# Minibinder edits against a single-stranded DNA-binding protein

The target was a single-stranded DNA-binding protein from Eubacteriales.

Target sequence: MNCVSLVGRLTKDPELRYIPGSGTPVATFTIAIDRDYSKKDGTKDTDFIFIEVMGKTAEYVSSYITKGRLVSIQGSIRVDNYQDQSGERKNFTKVSAKRVKSLSSIKKSAIEEPEFQPIDDNDVPF

Starting minibinder: GKSLRELLKEFIKYLKKILKKGANEELIEQAAAAAQEILQAEKGSDTLINFMYYKYAQFDYLAENGKDSKELIKTIKEIIEIAQEALDQLEKLQ

This is the structural model for those sequences.
């Protein structure tokens, strides 16, 4: 079982790209998650998690989710590897998101309007 | 447009200026623009470029939220190392 659930805020707007050949949309962004405890100097440690999203979810995220937005992420941990100049194996941990749900107010405001707003397929419960 | 190699060299240059002169708005904006162009020019999901951009997003957030100079300097040095590794690997393919 490889499953992770995260709640955090985007550090920057998502970056949308398209894979050569297939044209598959890929969106990437980083979320910040503050830890519950302050350090001795009164600051809090923050965890930064790289999120990668493919397909329709990528287009939704890039169109509707911006810097500072609070989101719920459901996906899986992926560990990518590369080898540096010295031959040492290095890794980079990311989350491959299957679900991205906005917890912030722009979508909430649209829901309160009388007319239907388009909803991304990824808003379906999993 | 500029090659991925040229973009990486420019990005490293701006980061080194930030290390030497401190983080000011103009240098941060120049570095941010270079990082975004690198990500778009790569055209995929290159692990090293994604890792570089992830670390830069960390730096940008920490700088904006008032983190101390020591942590910012450490993070910039890490970004430079990753970007230099990406540049070195790109040059091997030639």
């Amino acid at each position: 079982m490889n499953c992770v659930s995260l709640v955090g805020r985007l550090t920057k707007d998502p970056e949308l790209r398209y894979i050569p050949g297939s044209g598959t949309p890929v969106a990437t962004f980083t979320i910040a998650i503050d830890r519950d405890y302050s350090k001795k100097d009164g600051t809090k440690d923050t965890d930064f998690i790289f999120i990668e999203v493919m397909g329709k979810t990528a287009e939704y995220v890039s169109s509707y989710i911006t810097k500072g937005r609070l989101v719920s992420i459901q996906g899986s941990i992926r560990v990518d590897n590369y080898q540096d100049q010295s031959g040492e194996r290095k890794n980079f941990t990311k989350v491959s998101a299957k679900r991205v749900k906005s917890l912030s107010s722009i979508k909430k405001s649209a829901i309160e309007e009388p007319e239907f707003q388009p909803i991304d397929d990824n808003d379906v419960p999993f | 447009g500029k090659s991925l190699r040229e973009l990486l060299k420019e990005f490293i240059k701006y980061l080194k200026k930030i290390l030497k002169k401190g983080a000011n708005e103009e240098l941060i904006e120049q570095a941010a623009a270079a990082a975004q162009e690198i990500l778009q020019a790569e055209k995929g999901s290159d692990t090293l470029i994604n890792f570089m951009y992830y670390k830069y997003a960390q730096f940008d957030y920490l700088a904006e939220n008032g983190k101390d100079s020591k942590e910012l300097i450490k993070t910039i040095k890490e970004i430079i190392e990753i970007a230099q590794e990406a540049l070195d690997q790109l040059e091997k393919l030639q």

All structures and binding effects described here were predicted by computation, and none was measured.

## Helix 4 and the far end of helix 3

The first mutant combined Q89T and K92R in helix 4 and matched the parent sequence in silico. Binder Gln89 had hydrogen-bonded to the backbone of target Gln83, while binder Lys92 only grazed target Gln85. Neither replacement kept a lasting contact, although binder Thr47 gained one with target Tyr82. The lost bond seemed dispensable in this setting, and the edits were not kept.

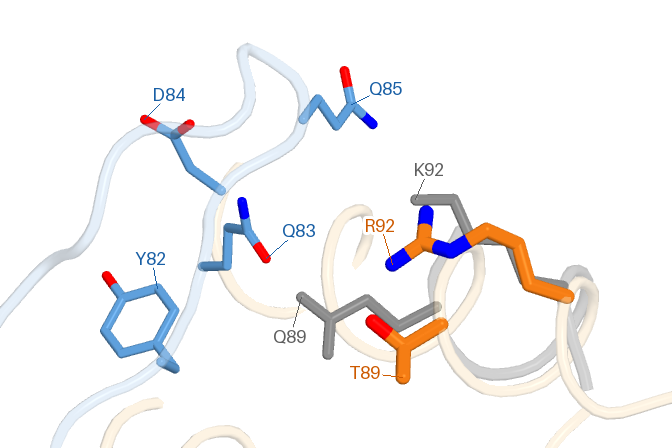
Q89T and K92R near target Gln83 and Gln85, with old side chains in gray, new ones in orange and target residues in blue. Dashes in these pictures mark polar contacts in a single prediction; some don't hold up in repeat predictions, and the text doesn't count them.

Y61E, in helix 3, gave a far poorer predicted binder and was discarded. Binder Tyr61 had rested against target Thr11, Ala32 and Phe48, and the mutant could not be placed reliably on the target. A charged carboxylate was probably a poor substitute for an aromatic ring on this largely nonpolar patch.

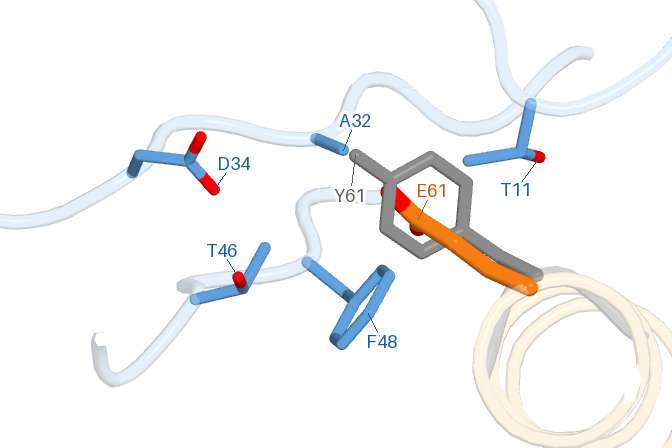
Y61E laid onto the earlier design's pose, beside target Thr11, Ala32 and Phe48.

With E85R in helix 4, the mutant underperformed in silico and was dropped. Binder Glu85 had lain against target Asp84 and Gln85, hydrogen-bonding to the backbone of the latter. Arginine merely brushed Asp84, which suggested that the fit of glutamate mattered more than offering an opposite charge.

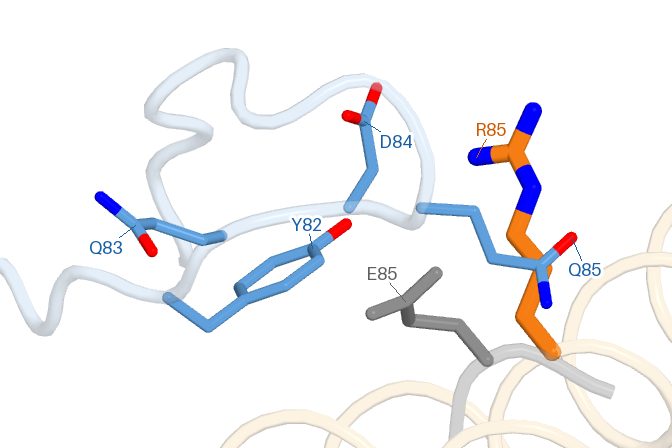
E85R beside target Asp84 and Gln85.

## Helix 2 and the middle of helix 3

L39S, in helix 2, produced a better predicted binder, which became the parent sequence. Binder Leu39 had leaned on target Glu15 and Arg17, whereas serine stayed against Glu15 and hydrogen-bonded to it. A small hydroxyl group plausibly suited these charged neighbours better than a hydrocarbon. Other contacts shifted too: binder Gln40 and Tyr53 lost their bonds to target Glu15, binder Ser45 gained one to target Glu52, and binder Glu42 and Tyr56 settled against target Arg17 and Lys12, respectively.

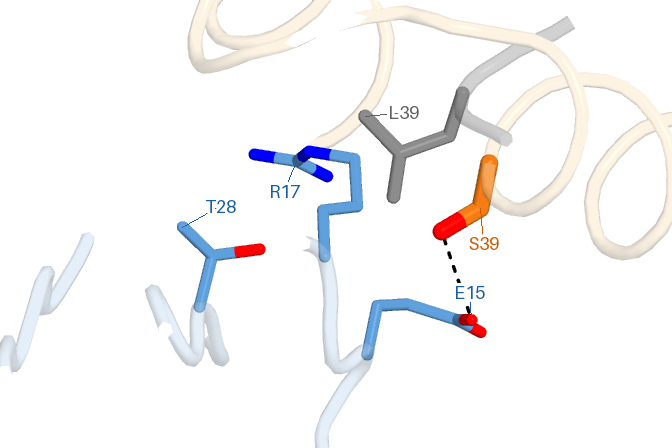
L39S with target Glu15, Arg17 and Thr28.

The helix 3 edits Q58L and D60E together underperformed by a wide margin in silico and were rejected. Binder Gln58 had touched target Phe48, and binder Asp60 had formed a salt bridge with target Lys12. Although leucine could in principle suit an aromatic neighbour and glutamate retained the charge, no dependable complex emerged. Neither edit could be blamed individually.

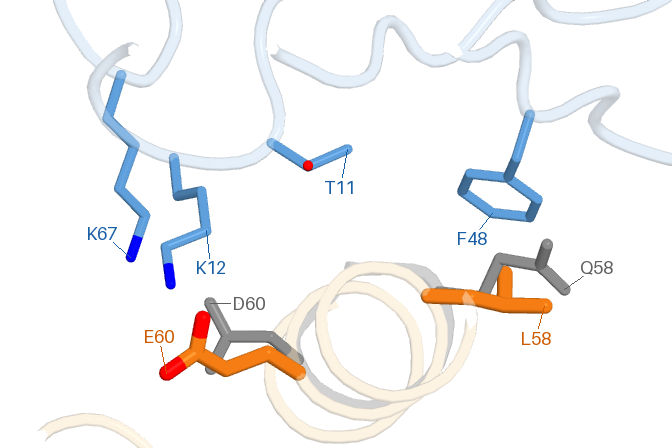
Q58L and D60E with target Phe48, Lys12, Thr11 and Lys67.

The mutant carrying Y54H in helix 3 outperformed the parent sequence in silico and replaced it. Binder Tyr54 had nestled among target Thr30, Phe48, Ile49, Phe50 and Phe92, with a hydrogen bond to the Phe48 backbone. Histidine kept these neighbours and hydrogen-bonded to Thr30. Its smaller, polar ring may have fitted this mixed surface more closely, offsetting some lost packing around target Glu15 and Lys12.

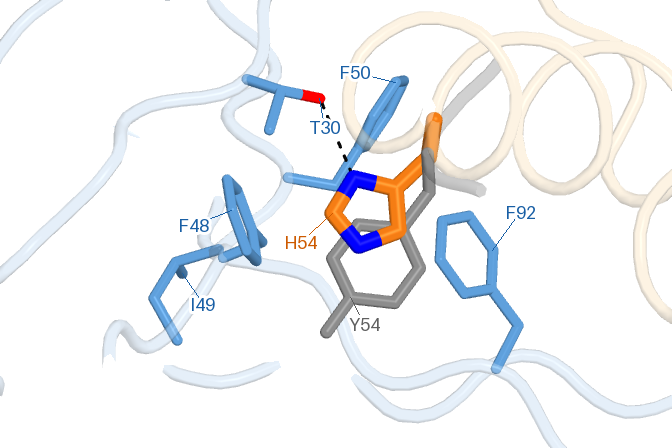
Y54H among target Thr30, Phe48, Ile49, Phe50 and Phe92.

Predicted binding was essentially unchanged by Q58M in helix 3 with K92A in helix 4, so the parent sequence stayed. Methionine met target Phe48 as glutamine had, perhaps because both are long, flexible side chains. Binder position 92 had no persistent partner before or after, while binder Thr47 lost touch with target Phe92.

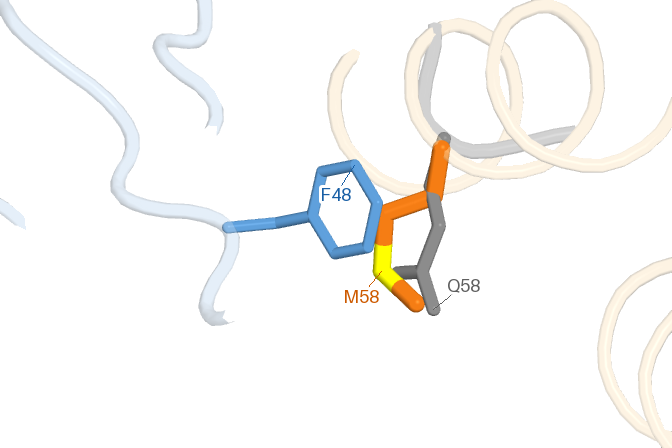
Q58M beside target Phe48.

Q36R, in helix 2, also made little difference in silico and was not adopted. Binder Gln36 had hydrogen-bonded to target Glu15 in the starting design but no longer engaged the target at this stage. Arginine found no partner either.

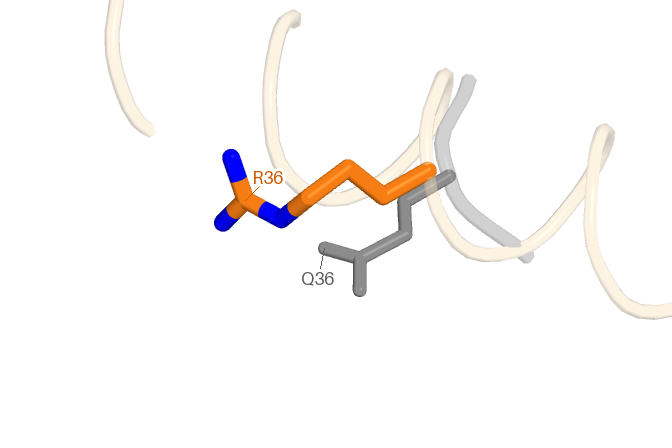
Q36R, with no target residue close enough to be drawn.

## Helix 3 and the loop leading into it

T47P, near the start of helix 3, made a poorer predicted binder and was set aside. Binder Thr47 had contacted target Asp80 and Phe92, and proline reached only Asp80. Proline lacks both a hydroxyl group and a backbone amide hydrogen, and it may have altered how the helix began.

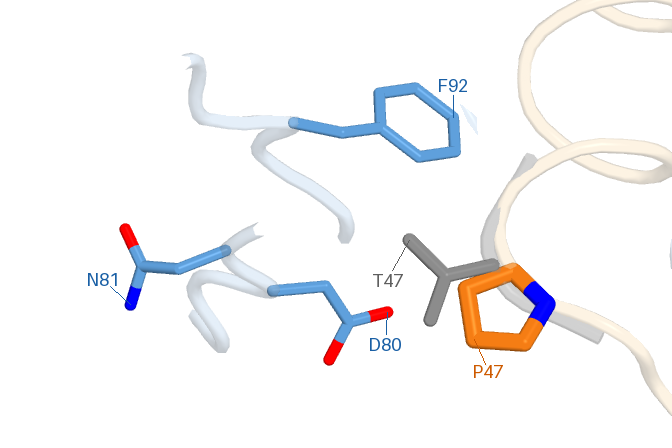
T47P near target Asp80, Asn81 and Phe92.

Combining S45N in the loop with Y56H in helix 3 gave a mutant that outperformed in silico, and both edits were carried forward. Binder Ser45 had hydrogen-bonded to target Glu52. Asparagine, whose amide can both donate and accept hydrogen bonds, linked Glu52 with target Arg17. Binder His56 bonded to target Lys12, where tyrosine had been disengaged. Either edit could have supplied the gain, which came even though binder Thr47 parted from target Phe92.

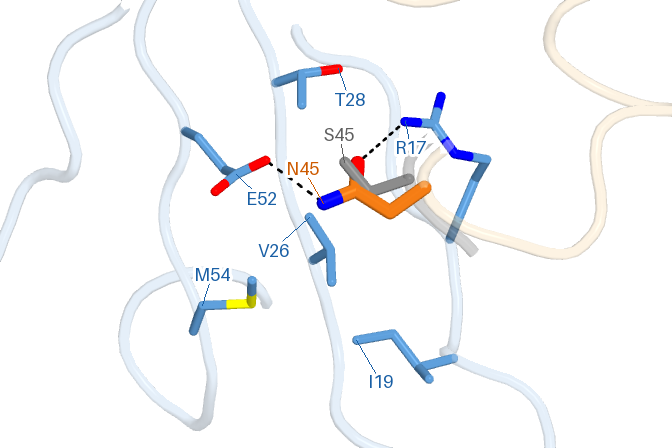
S45N with target Arg17, Glu52 and their neighbours.

N50T with Q58A, both in helix 3, yielded a much poorer predicted binder that was not retained. Binder Asn50 had hydrogen-bonded to target Arg17 while lying against target Phe50. Threonine touched target Phe50 and Phe92 but lacked that bond, and binder Ala58 still reached target Phe48. The missing bond was a possible cause, though the smaller side chain at position 58 could also have contributed.

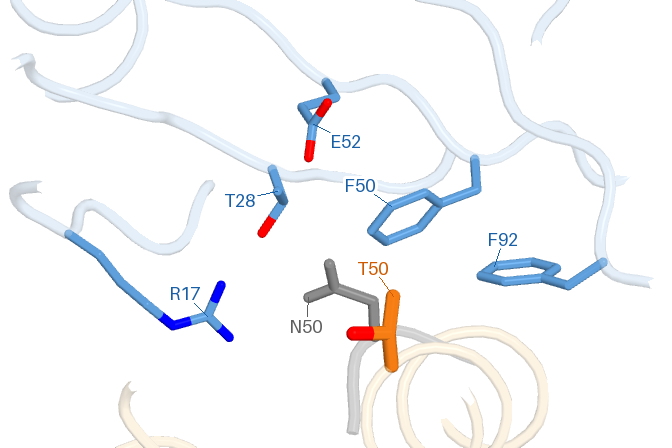
N50T with target Arg17, Phe50 and Phe92.

Another helix 3 mutant, Y53A with Q58W, severely underperformed in silico and was abandoned. Binder Tyr53 had no regular target partner by then, and binder Gln58 adjoined target Phe48. The mutant's position on the target was uncertain. Tryptophan might have crowded the site, or alanine might have removed support within the binder.

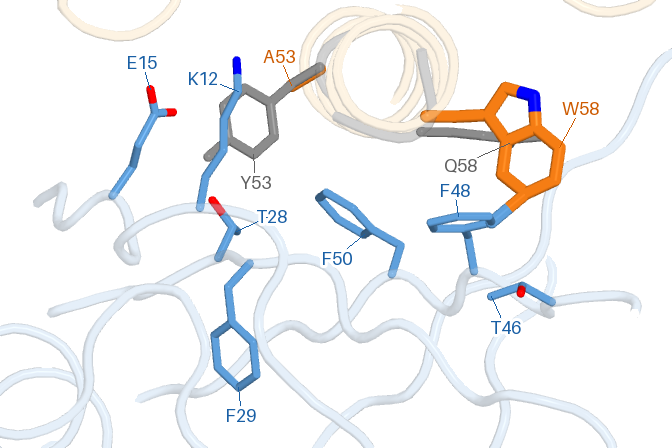
Y53A and Q58W with nearby target residues, including Glu15 and Phe48.

K43L in the loop and I82R in helix 4 made a far poorer predicted binder, leaving the parent sequence in place. Binder Lys43 and Ile82 had only skimmed target Pro20 and Tyr82, respectively. Leucine made no lasting contact, and arginine brought positive charge close to target Lys90. Despite some new contacts elsewhere, binder Asn45, Asn50 and Glu85 lost their respective hydrogen bonds to target Glu52, Arg17 and Gln85. Repulsion was a plausible cause, but the edits were not tested separately.

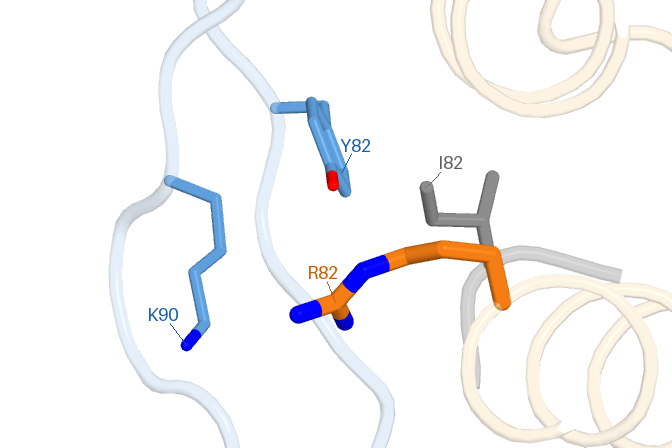
I82R near target Tyr82 and Lys90.

The helix 3 mutant T47K underperformed in silico and was not kept. Binder Thr47 had touched target Asp80, and lysine reached both Asp80 and target Phe92, without forming a salt bridge. Binder Ser39 and Tyr53 gained hydrogen bonds, but binder His54 lost contact with target Phe92 and binder Glu85 no longer lay against target Gln85. The longer side chain may have disturbed the surrounding fit.

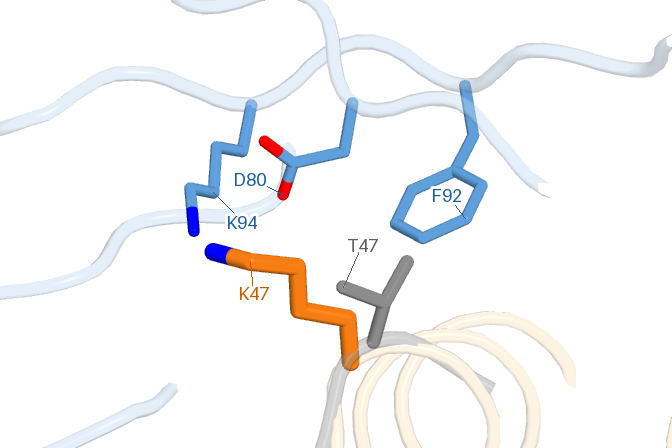
T47K with target Asp80, Phe92 and Lys94.

## The side facing target Lys12

A32E in helix 2 with Y53M in helix 3 gave a better predicted binder, which took over as the parent sequence. Binder Ala32 had made no sustained contact, whereas glutamate formed a salt bridge with target Lys12. Neither tyrosine nor methionine at binder position 53 held the target. The charge pair was the visible explanation, although an indirect benefit from methionine could not be excluded.

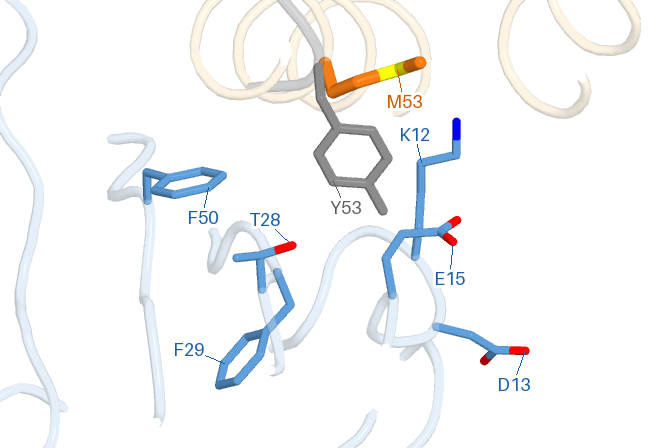
Y53M with nearby target residues, including Lys12, Glu15 and Phe50.

I28S in helix 2 with Q58M in helix 3 performed on a par with the parent sequence in silico and was not carried forward. Binder position 28 stayed off the interface, and methionine again preserved the contact with target Phe48. Binder His56 and Asp60 gained contacts with target Lys12, without any clear predicted benefit.

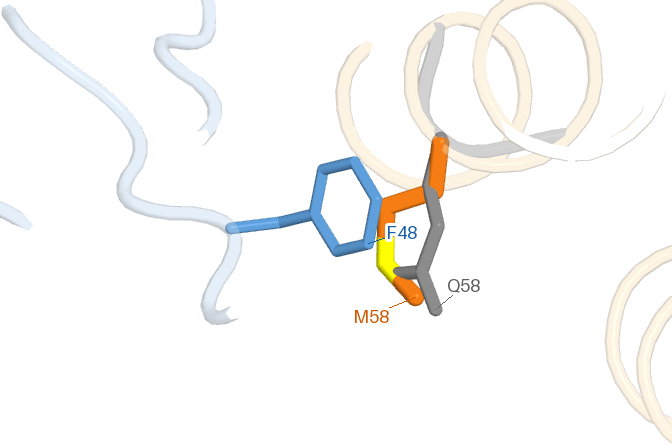
Q58M next to target Phe48.

A57I, in helix 3, was rejected as a much poorer predicted binder. Binder Ala57 had sat against target Lys12 and Thr30, and isoleucine also reached target Thr11. Although new hydrogen bonds appeared elsewhere, binder Tyr61 lost target Thr11 and Ala32, and binder Leu62 lost target Phe48. The branched side chain probably wedged this end of the helix away from its nonpolar contacts.

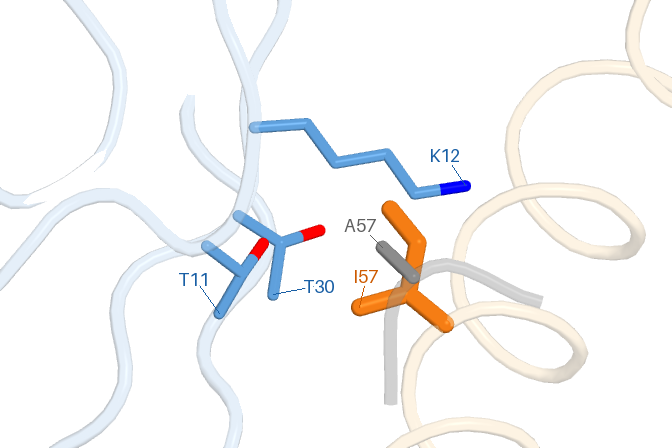
A57I against target Thr11, Lys12 and Thr30.

## The complex as a whole

The best design carried A32E, L39S, S45N, Y53M, Y54H and Y56H. It was a far better predicted binder than the starting design, and its interface was modelled with confidence.

Final sequence: GKSLRELLKEFIKYLKKILKKGANEELIEQAEAAAQEISQAEKGNDTLINFMMHKHAQFDYLAENGKDSKELIKTIKEIIEIAQEALDQLEKLQ

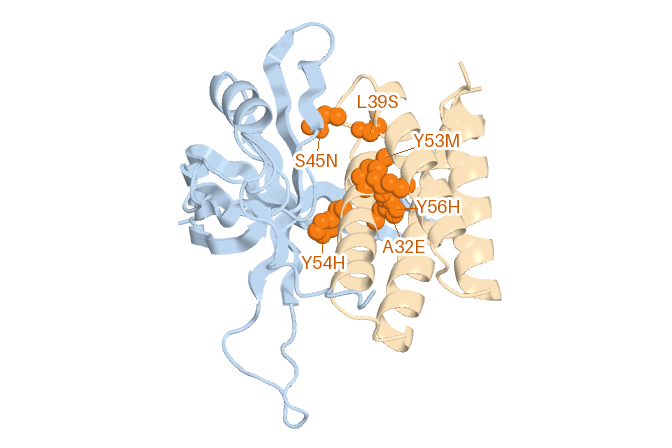
The whole final complex, with the target in pale blue, the binder in pale orange and side chains that differ from the start as orange spheres.

The predictions favored an interface carried by helix 3, which covered target Phe48, Phe50, Tyr82 and Phe92. Binder Leu48, Phe51 and Leu62 supplied nonpolar contacts, though they were never varied. The preferred side chains were histidine at binder position 54, a small residue at 57, an aromatic ring at 61 and threonine at 47. Position 58 accepted glutamine or methionine.

Around this core, the predictions favored polar partners for the target's charges: binder Ser39 for target Glu15, binder Asn45 for target Glu52, and binder Glu32 and Asp60 for target Lys12. The evidence for positions 32, 45 and 60 came from paired edits. Binder Glu64 also paired with target Lys67, and binder Glu85 held the backbone of target Gln85.

The predictions argued against bulk at binder position 57, glutamate at 61, proline or lysine at 47, and arginine at 85. Less certainly, they discouraged replacing binder Asn50 or placing positive charge near target Lys90.